# Substitutions in a minibinder against a Vibrio GGDEF domain-containing protein

The target was a GGDEF domain-containing protein from Vibrio.

Target sequence: YIDLITAGNDPFKLHALKEFFIQSTFLFLFNLFIYKGLRSIECYWHGIWQTQYEQVEKLERLLEIDELTGCYSRFKGNQLIEQQIQRAQPFTLLYIDLDGFKAVNDEFGHDAGDKVLQITTQRILHLLDDGQFATRIGGDEFILCLPNIEDTKELEQFQSLLHHACSAPIFIHFQNVHIGLSVGMARFPHEGSCSDSLIQHADQMMYLTKRSRT

Starting minibinder: PSPEETAKIKAALMIELFENKALLEKLKKEFDDDIDKFKKEYAKLAKEKDRPGGHDKLKQLVQDQKEKLLEDLEKIDKRFAAIYEILFLLNQ

All structures and binding outcomes here are predictions, with no measured affinities behind them.

## The far end of helix 2, and Y42 on helix 1

The first step was L87→F, near the end of the binder's helix 2, where leucine rested against target I34. In the computational screen, it was predicted to leave binding about unchanged. Phenylalanine kept I34 and reached target Y35, but binder K10, M14 and F80 each lost some packing. The gains and losses may have cancelled, and leucine stayed.

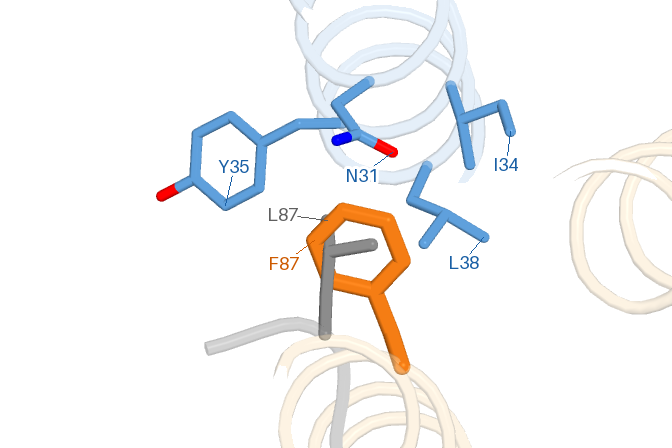
L87→F beside target N31, I34, Y35 and L38, with the old side chain gray, the new one orange and target residues blue. Only one of the repeated predictions is pictured each time, with dashes for its possible hydrogen bonds; the description keeps to bonds found in a majority of the models.

Next came F80→Y/Y84→V on the same helix. F80 lay against target L38, I41, E42 and W45, while Y84 covered target Y35, L38, R39 and E42 and hydrogen-bonded to E42. With both substitutions, the complex was expected to be far less stable, and no reliable binding pose emerged. A hydroxyl in a largely nonpolar site or the loss of the ring at 84 could each have been responsible.

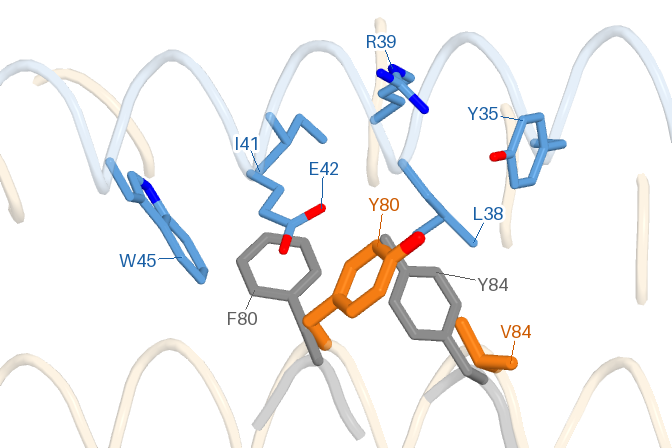
F80→Y/Y84→V with target Y35, L38, R39, I41, E42 and W45.

Y42→D replaced a helix 1 tyrosine that packed against target L59 and L63 and hydrogen-bonded to the L59 backbone. This binder was predicted to bind much more weakly than the starting design and could not be placed with confidence. A short, charged aspartate was probably a poor substitute for a ring covering leucines.

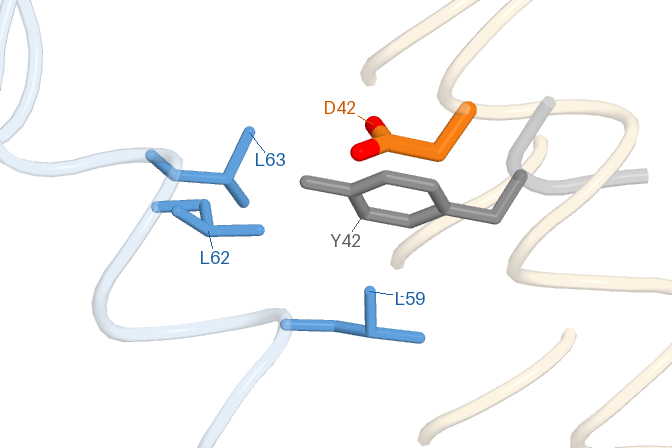
Y42→D overlaid on the earlier pose, with target L59, L62 and L63.

F80→H changed only the ring lying across target L38, I41, E42 and W45. Predicted affinity fell sharply, and the pose was uncertain. Histidine is aromatic but smaller and more polar, which suggested that the site needed a hydrophobic surface as well as a flat one.

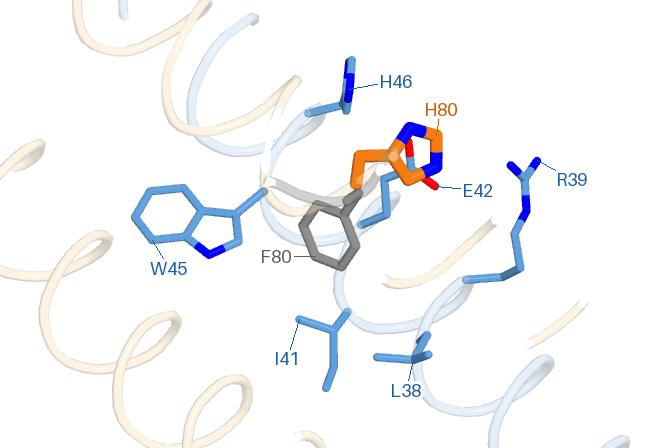
F80→H overlaid on the earlier pose, near target L38, I41, E42 and W45.

Y84→N exchanged the tyrosine spanning target Y35 to E42 for a small amide. The screen predicted weaker binding, again without a dependable pose. Asparagine can form hydrogen bonds, but it probably lacked the reach and packing surface of tyrosine. The starting design remained the best so far.

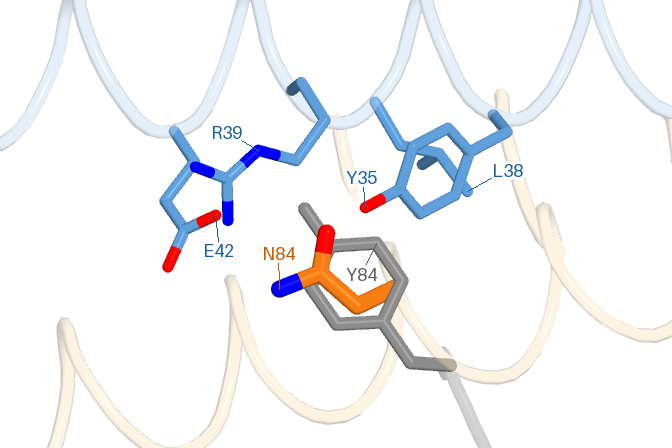
Y84→N overlaid on the earlier pose, with target Y35, L38, R39 and E42.

## The start of helix 2 and the preceding loop

H55→Y altered a residue early in helix 2 that had no consistent contact with the target. With this substitution, the complex was predicted to be more stable. Tyrosine settled against target L63, F75 and Q79, so the longer ring apparently reached a partly hydrophobic patch that histidine had left unused. Y55 was carried forward.

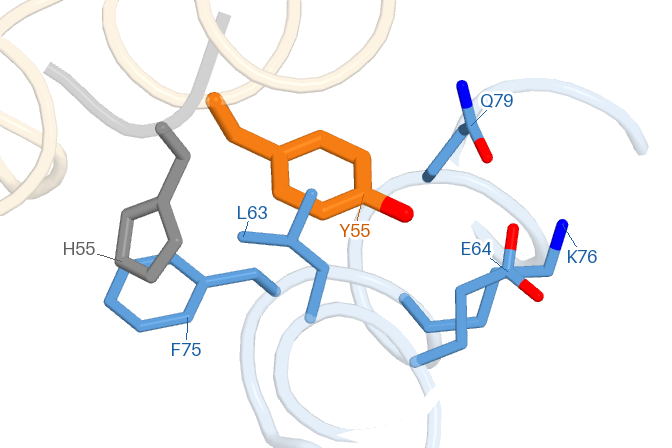
H55→Y with target L63, E64, F75, K76 and Q79.

The following step was R51→P/K59→M. R51, in the binder's loop, made no lasting target contact, while K59 on helix 2 hydrogen-bonded to target Q79 but sat near the positive charge of target K76. This binder was computed to bind more strongly than the best design so far.

M59 packed against target E60 and L63, while P51 still had no stable contact. Binder Y55 gained a hydrogen bond to target E64 and binder A46 met target F75, although binder D50 now lay near the like-charged target D196 and binder F31 left target W49. Relief of the lysine repulsion, new packing or a stiffer loop could all have helped, and their shares could not be separated. Both substitutions were kept.

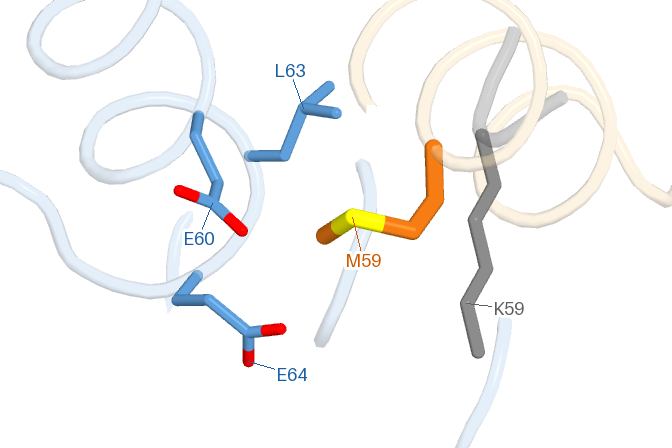
K59→M with target E60, L63 and E64, the old binder overlaid on the new pose.

## Along both helices

A11→F enlarged an early helix 1 residue that did not consistently touch the target. Predicted affinity fell relative to the best design so far. The ring found no steady partner either, but the helix's contacts shifted: binder L27 and F31 left target W45 and binder L24 left target I41, while binder F31 and F38 picked up target Q55, V56 and L63. The extra bulk may have acted indirectly, by nudging the helix.

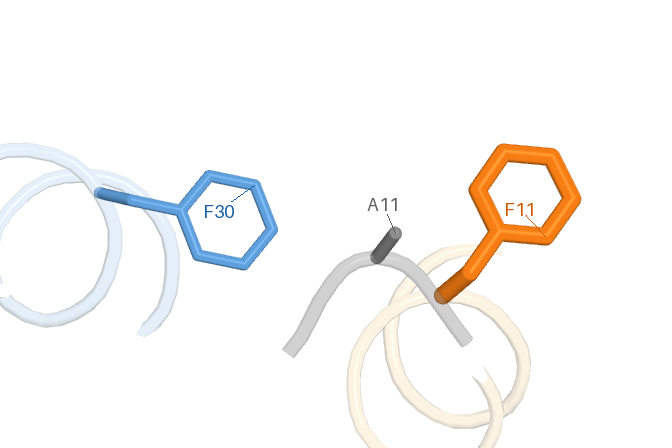
A11→F near target F30.

L58→F/K66→Y changed two helix 2 residues. L58 touched target L63 and F75, while K66 lay along target Y53 and V56 and formed a salt bridge with target E60. The pair was predicted to weaken binding greatly and gave no trustworthy pose. Tyrosine could not preserve the salt bridge, and phenylalanine may have crowded its site, but neither was tested alone.

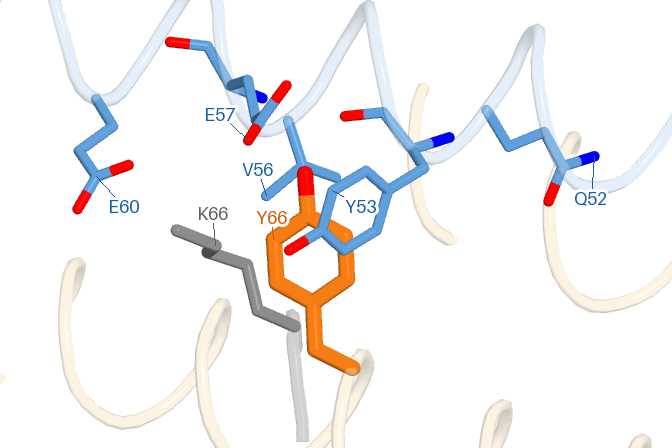
K66→Y overlaid on the earlier pose, with target Y53, V56, E57 and E60.

F80→E put an acid in place of the ring then contacting target L38, I41 and E42. The resulting complex was expected to be much less stable, and its pose was unresolved. Glutamate would have brought negative charge next to target E42. Since every replacement tried at 80 was more polar than phenylalanine, lost hydrophobic packing was the likelier common explanation.

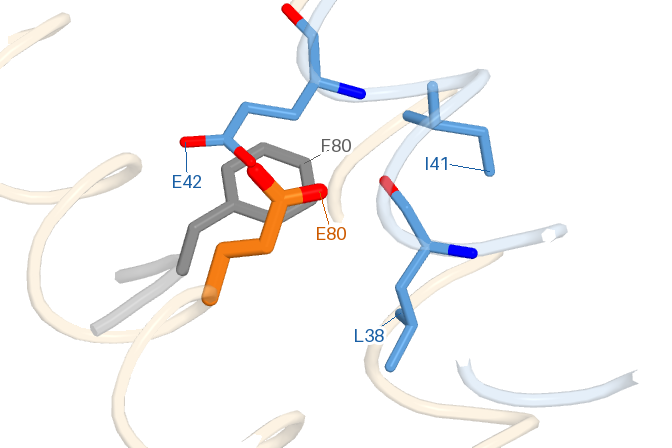
F80→E overlaid on the earlier pose, with target L38, I41 and E42.

K66→P/D77→Y removed the lysine paired with target E60 and a helix 2 aspartate that hydrogen-bonded to target H46 despite lying near the acidic E42. This binder was predicted to bind far more weakly, with no convincing placement. Proline in mid-helix disrupts backbone hydrogen bonding, which could have compounded the loss of the salt bridge. The step said little about Y77 on its own.

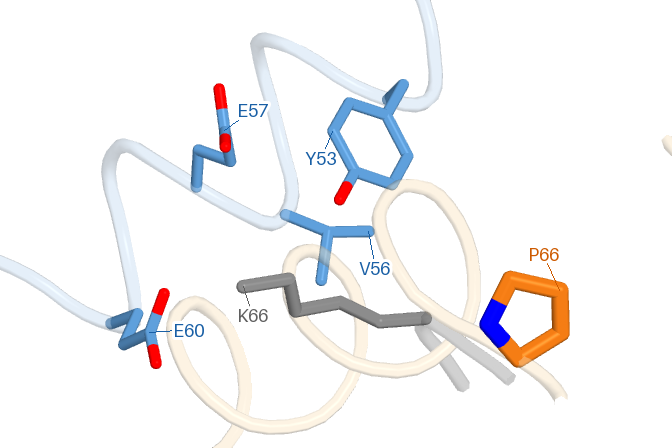
K66→P overlaid on the earlier pose, with target Y53, V56, E57 and E60.

K28→G/Y42→R changed helix 1 where K28 leaned on target I48 and Y42 covered target L59 and L63. Computed affinity dropped steeply, and the binder adopted a different pose. G28 only grazed target Q55. R42 packed on target L62, hydrogen-bonded to the backbones of L62 and I65, and formed a salt bridge with E67, so new polar contacts did not guarantee a better design. As with aspartate, a charge at 42 probably suited the leucine patch poorly, though glycine may also have loosened the helix.

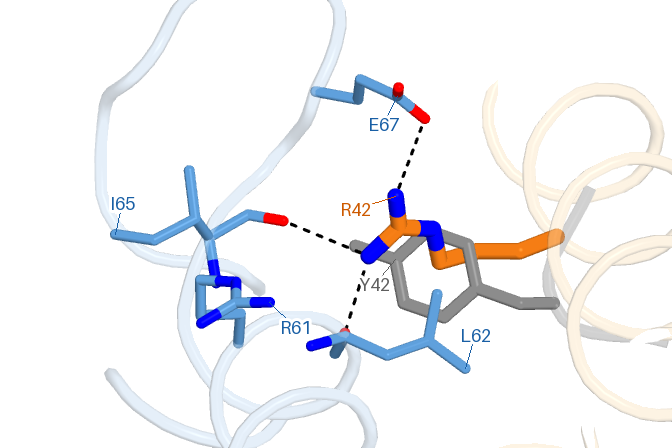
Y42→R with target R61, L62, I65 and E67, the old binder overlaid on the new pose.

A11→E returned to the helix 1 alanine that had no regular target partner. The screen predicted much weaker binding. Glutamate made no steady contact either, yet the pose changed. The contacts did not explain this, although both substitutions at 11 were consistent with a need for a small side chain.

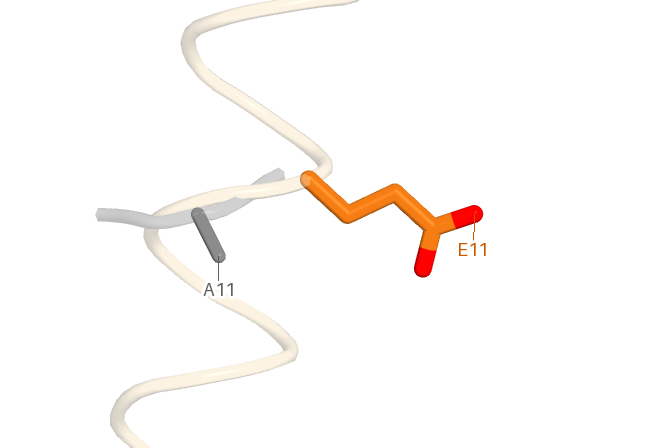
A11→E, with the old binder overlaid on the new pose and no target residue close enough to draw.

F31→M replaced a helix 1 ring that packed against target W45 and Q52. With methionine there, the modelled complex was less stable. The pose changed, and M31 touched target Q52 and Q55 but not W45. A flexible chain may have positioned the helix less firmly than a rigid ring. None of the variants in this section was kept.

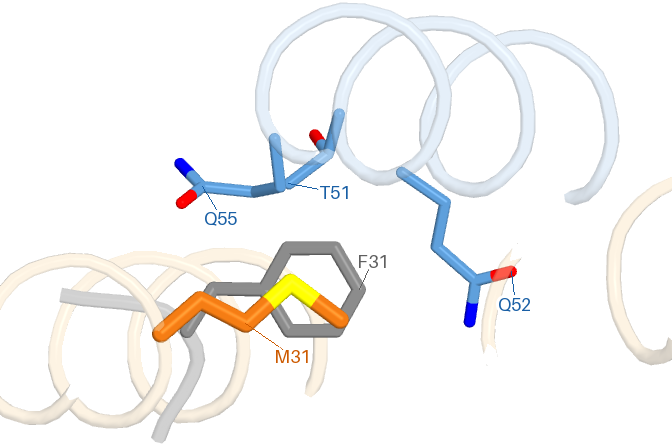
F31→M with target T51, Q52 and Q55, the old binder overlaid on the new pose.

## The loop and helix 1

D50→N neutralized the loop aspartate that sat near target D196. This binder was predicted to bind more strongly than the best design so far. N50 made a backbone hydrogen bond with target R74 and packed against target I199. Binder F31 and F38 gained contacts with target Q55, V56 and L63, while binder K10 and M14 lost contacts with target F30, F33 and I34. Removing the repulsion with almost no change in size probably let the loop settle closer, and N50 was carried forward.

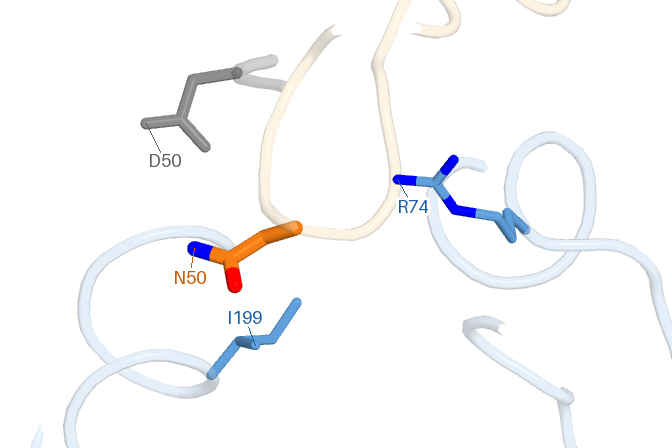
D50→N with target R74 and I199, the old binder overlaid on the new pose.

A46→F enlarged a residue at the end of helix 1 that made a backbone hydrogen bond with target R74. Predicted affinity fell. The ring packed against target F75, but that hydrogen bond disappeared, as did the one from binder E48 to R74. Binder N50 also left target I199, and binder Y55 lost its packing on target E64. The bulk probably held the loop away from the surface, so alanine stayed.

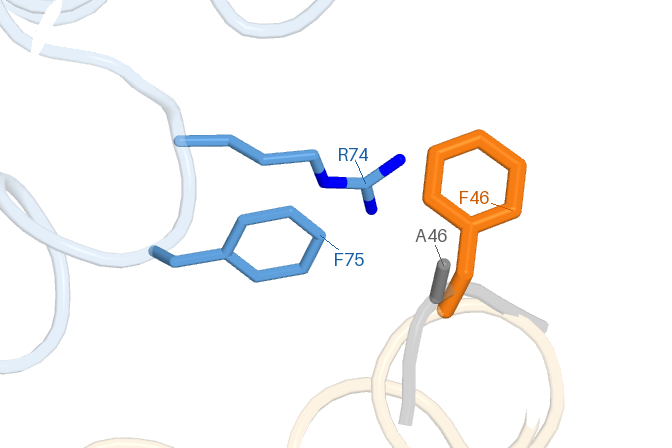
A46→F with target R74 and F75.

K28→V/F38→A changed two helix 1 residues. K28 by then only brushed target W45 and Q52, whereas F38 packed against target L59 and L63. The screen predicted weaker binding for the pair. V28 gained packing on W45, but A38 scarcely reached L59. Binder K39 and Y42 gained contacts with target Q55 and L59, while binder Y55 lost target E64 and binder L58 lost target F75. Removing the ring was a plausible cause, though it was not isolated, and neither substitution was kept.

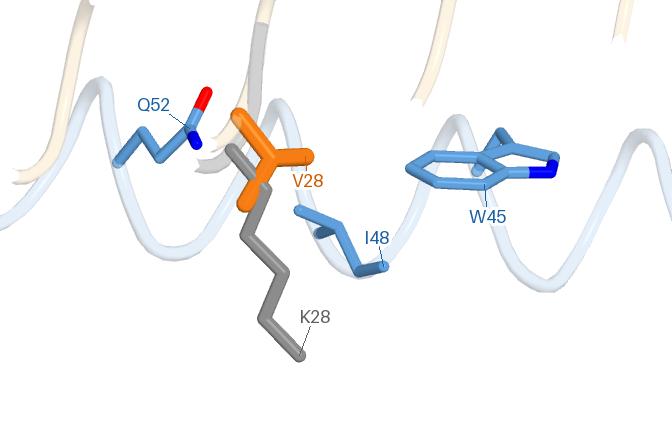
K28→V with target W45, I48 and Q52.

P51→K replaced the loop proline, which had by now come to rest against target N78, I137, I143 and I199. With lysine, the complex was expected to be less stable. The pose changed, and K51, like the original arginine, found no consistent contact. A compact, rigid residue seemed to suit this mostly hydrophobic site better than a long, charged one, so proline stayed.

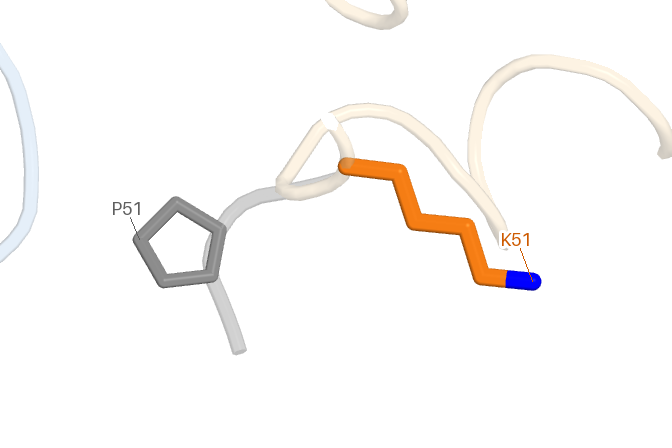
P51→K, with the old binder overlaid on the new pose and no target residue close enough to draw.

## What the target wants from a binder

The best design overall carried D50→N/R51→P/H55→Y/K59→M. It was predicted to bind far better than the start, with a confidently modelled interface.

Final sequence: PSPEETAKIKAALMIELFENKALLEKLKKEFDDDIDKFKKEYAKLAKEKNPPGGYDKLMQLVQDQKEKLLEDLEKIDKRFAAIYEILFLLNQ

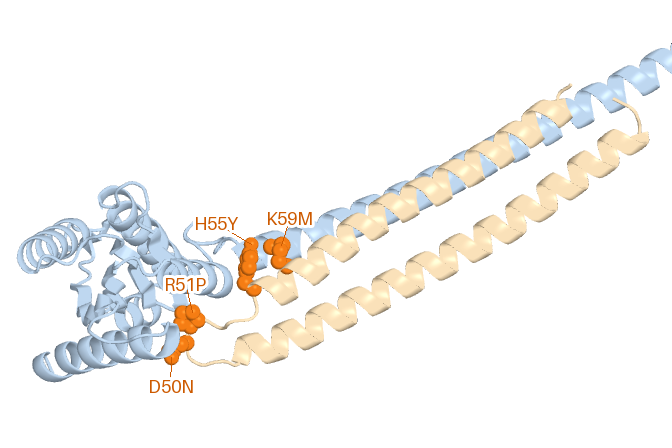
The final complex, with the target pale blue, the binder pale orange and side chains that differ from the start as orange spheres.

Around the binder's loop, the predictions favored uncharged residues that fitted closely. Binder N50 and P51 met the surface around target I199, while tyrosine at 55 and methionine at 59 (introduced only together with P51) covered target L63 and its neighbors. A small residue at binder 46 appeared to leave room for backbone hydrogen bonds to target R74.

Along the helices, the predictions favored keeping the binder's aromatic residues: F31 near target Q52 and V56, Y42 against target L63, F80 against target I41 and E42, and Y84 across target Y35 to E42. Binder F38 on the target's leucines and the K66 salt bridge to target E60 also looked worth keeping, though both were changed only in pairs. Binder L69, L70 and L73 packed around target W49 but were never varied, and position 87 accepted either leucine or phenylalanine.

The predictions disfavored polar replacements at binder 80, charges at 42 and 51, an acid at 50, small residues at 84, and extra bulk at 11 or 46. A new contact was a poor guide to predicted binding when it came at the cost of established ones.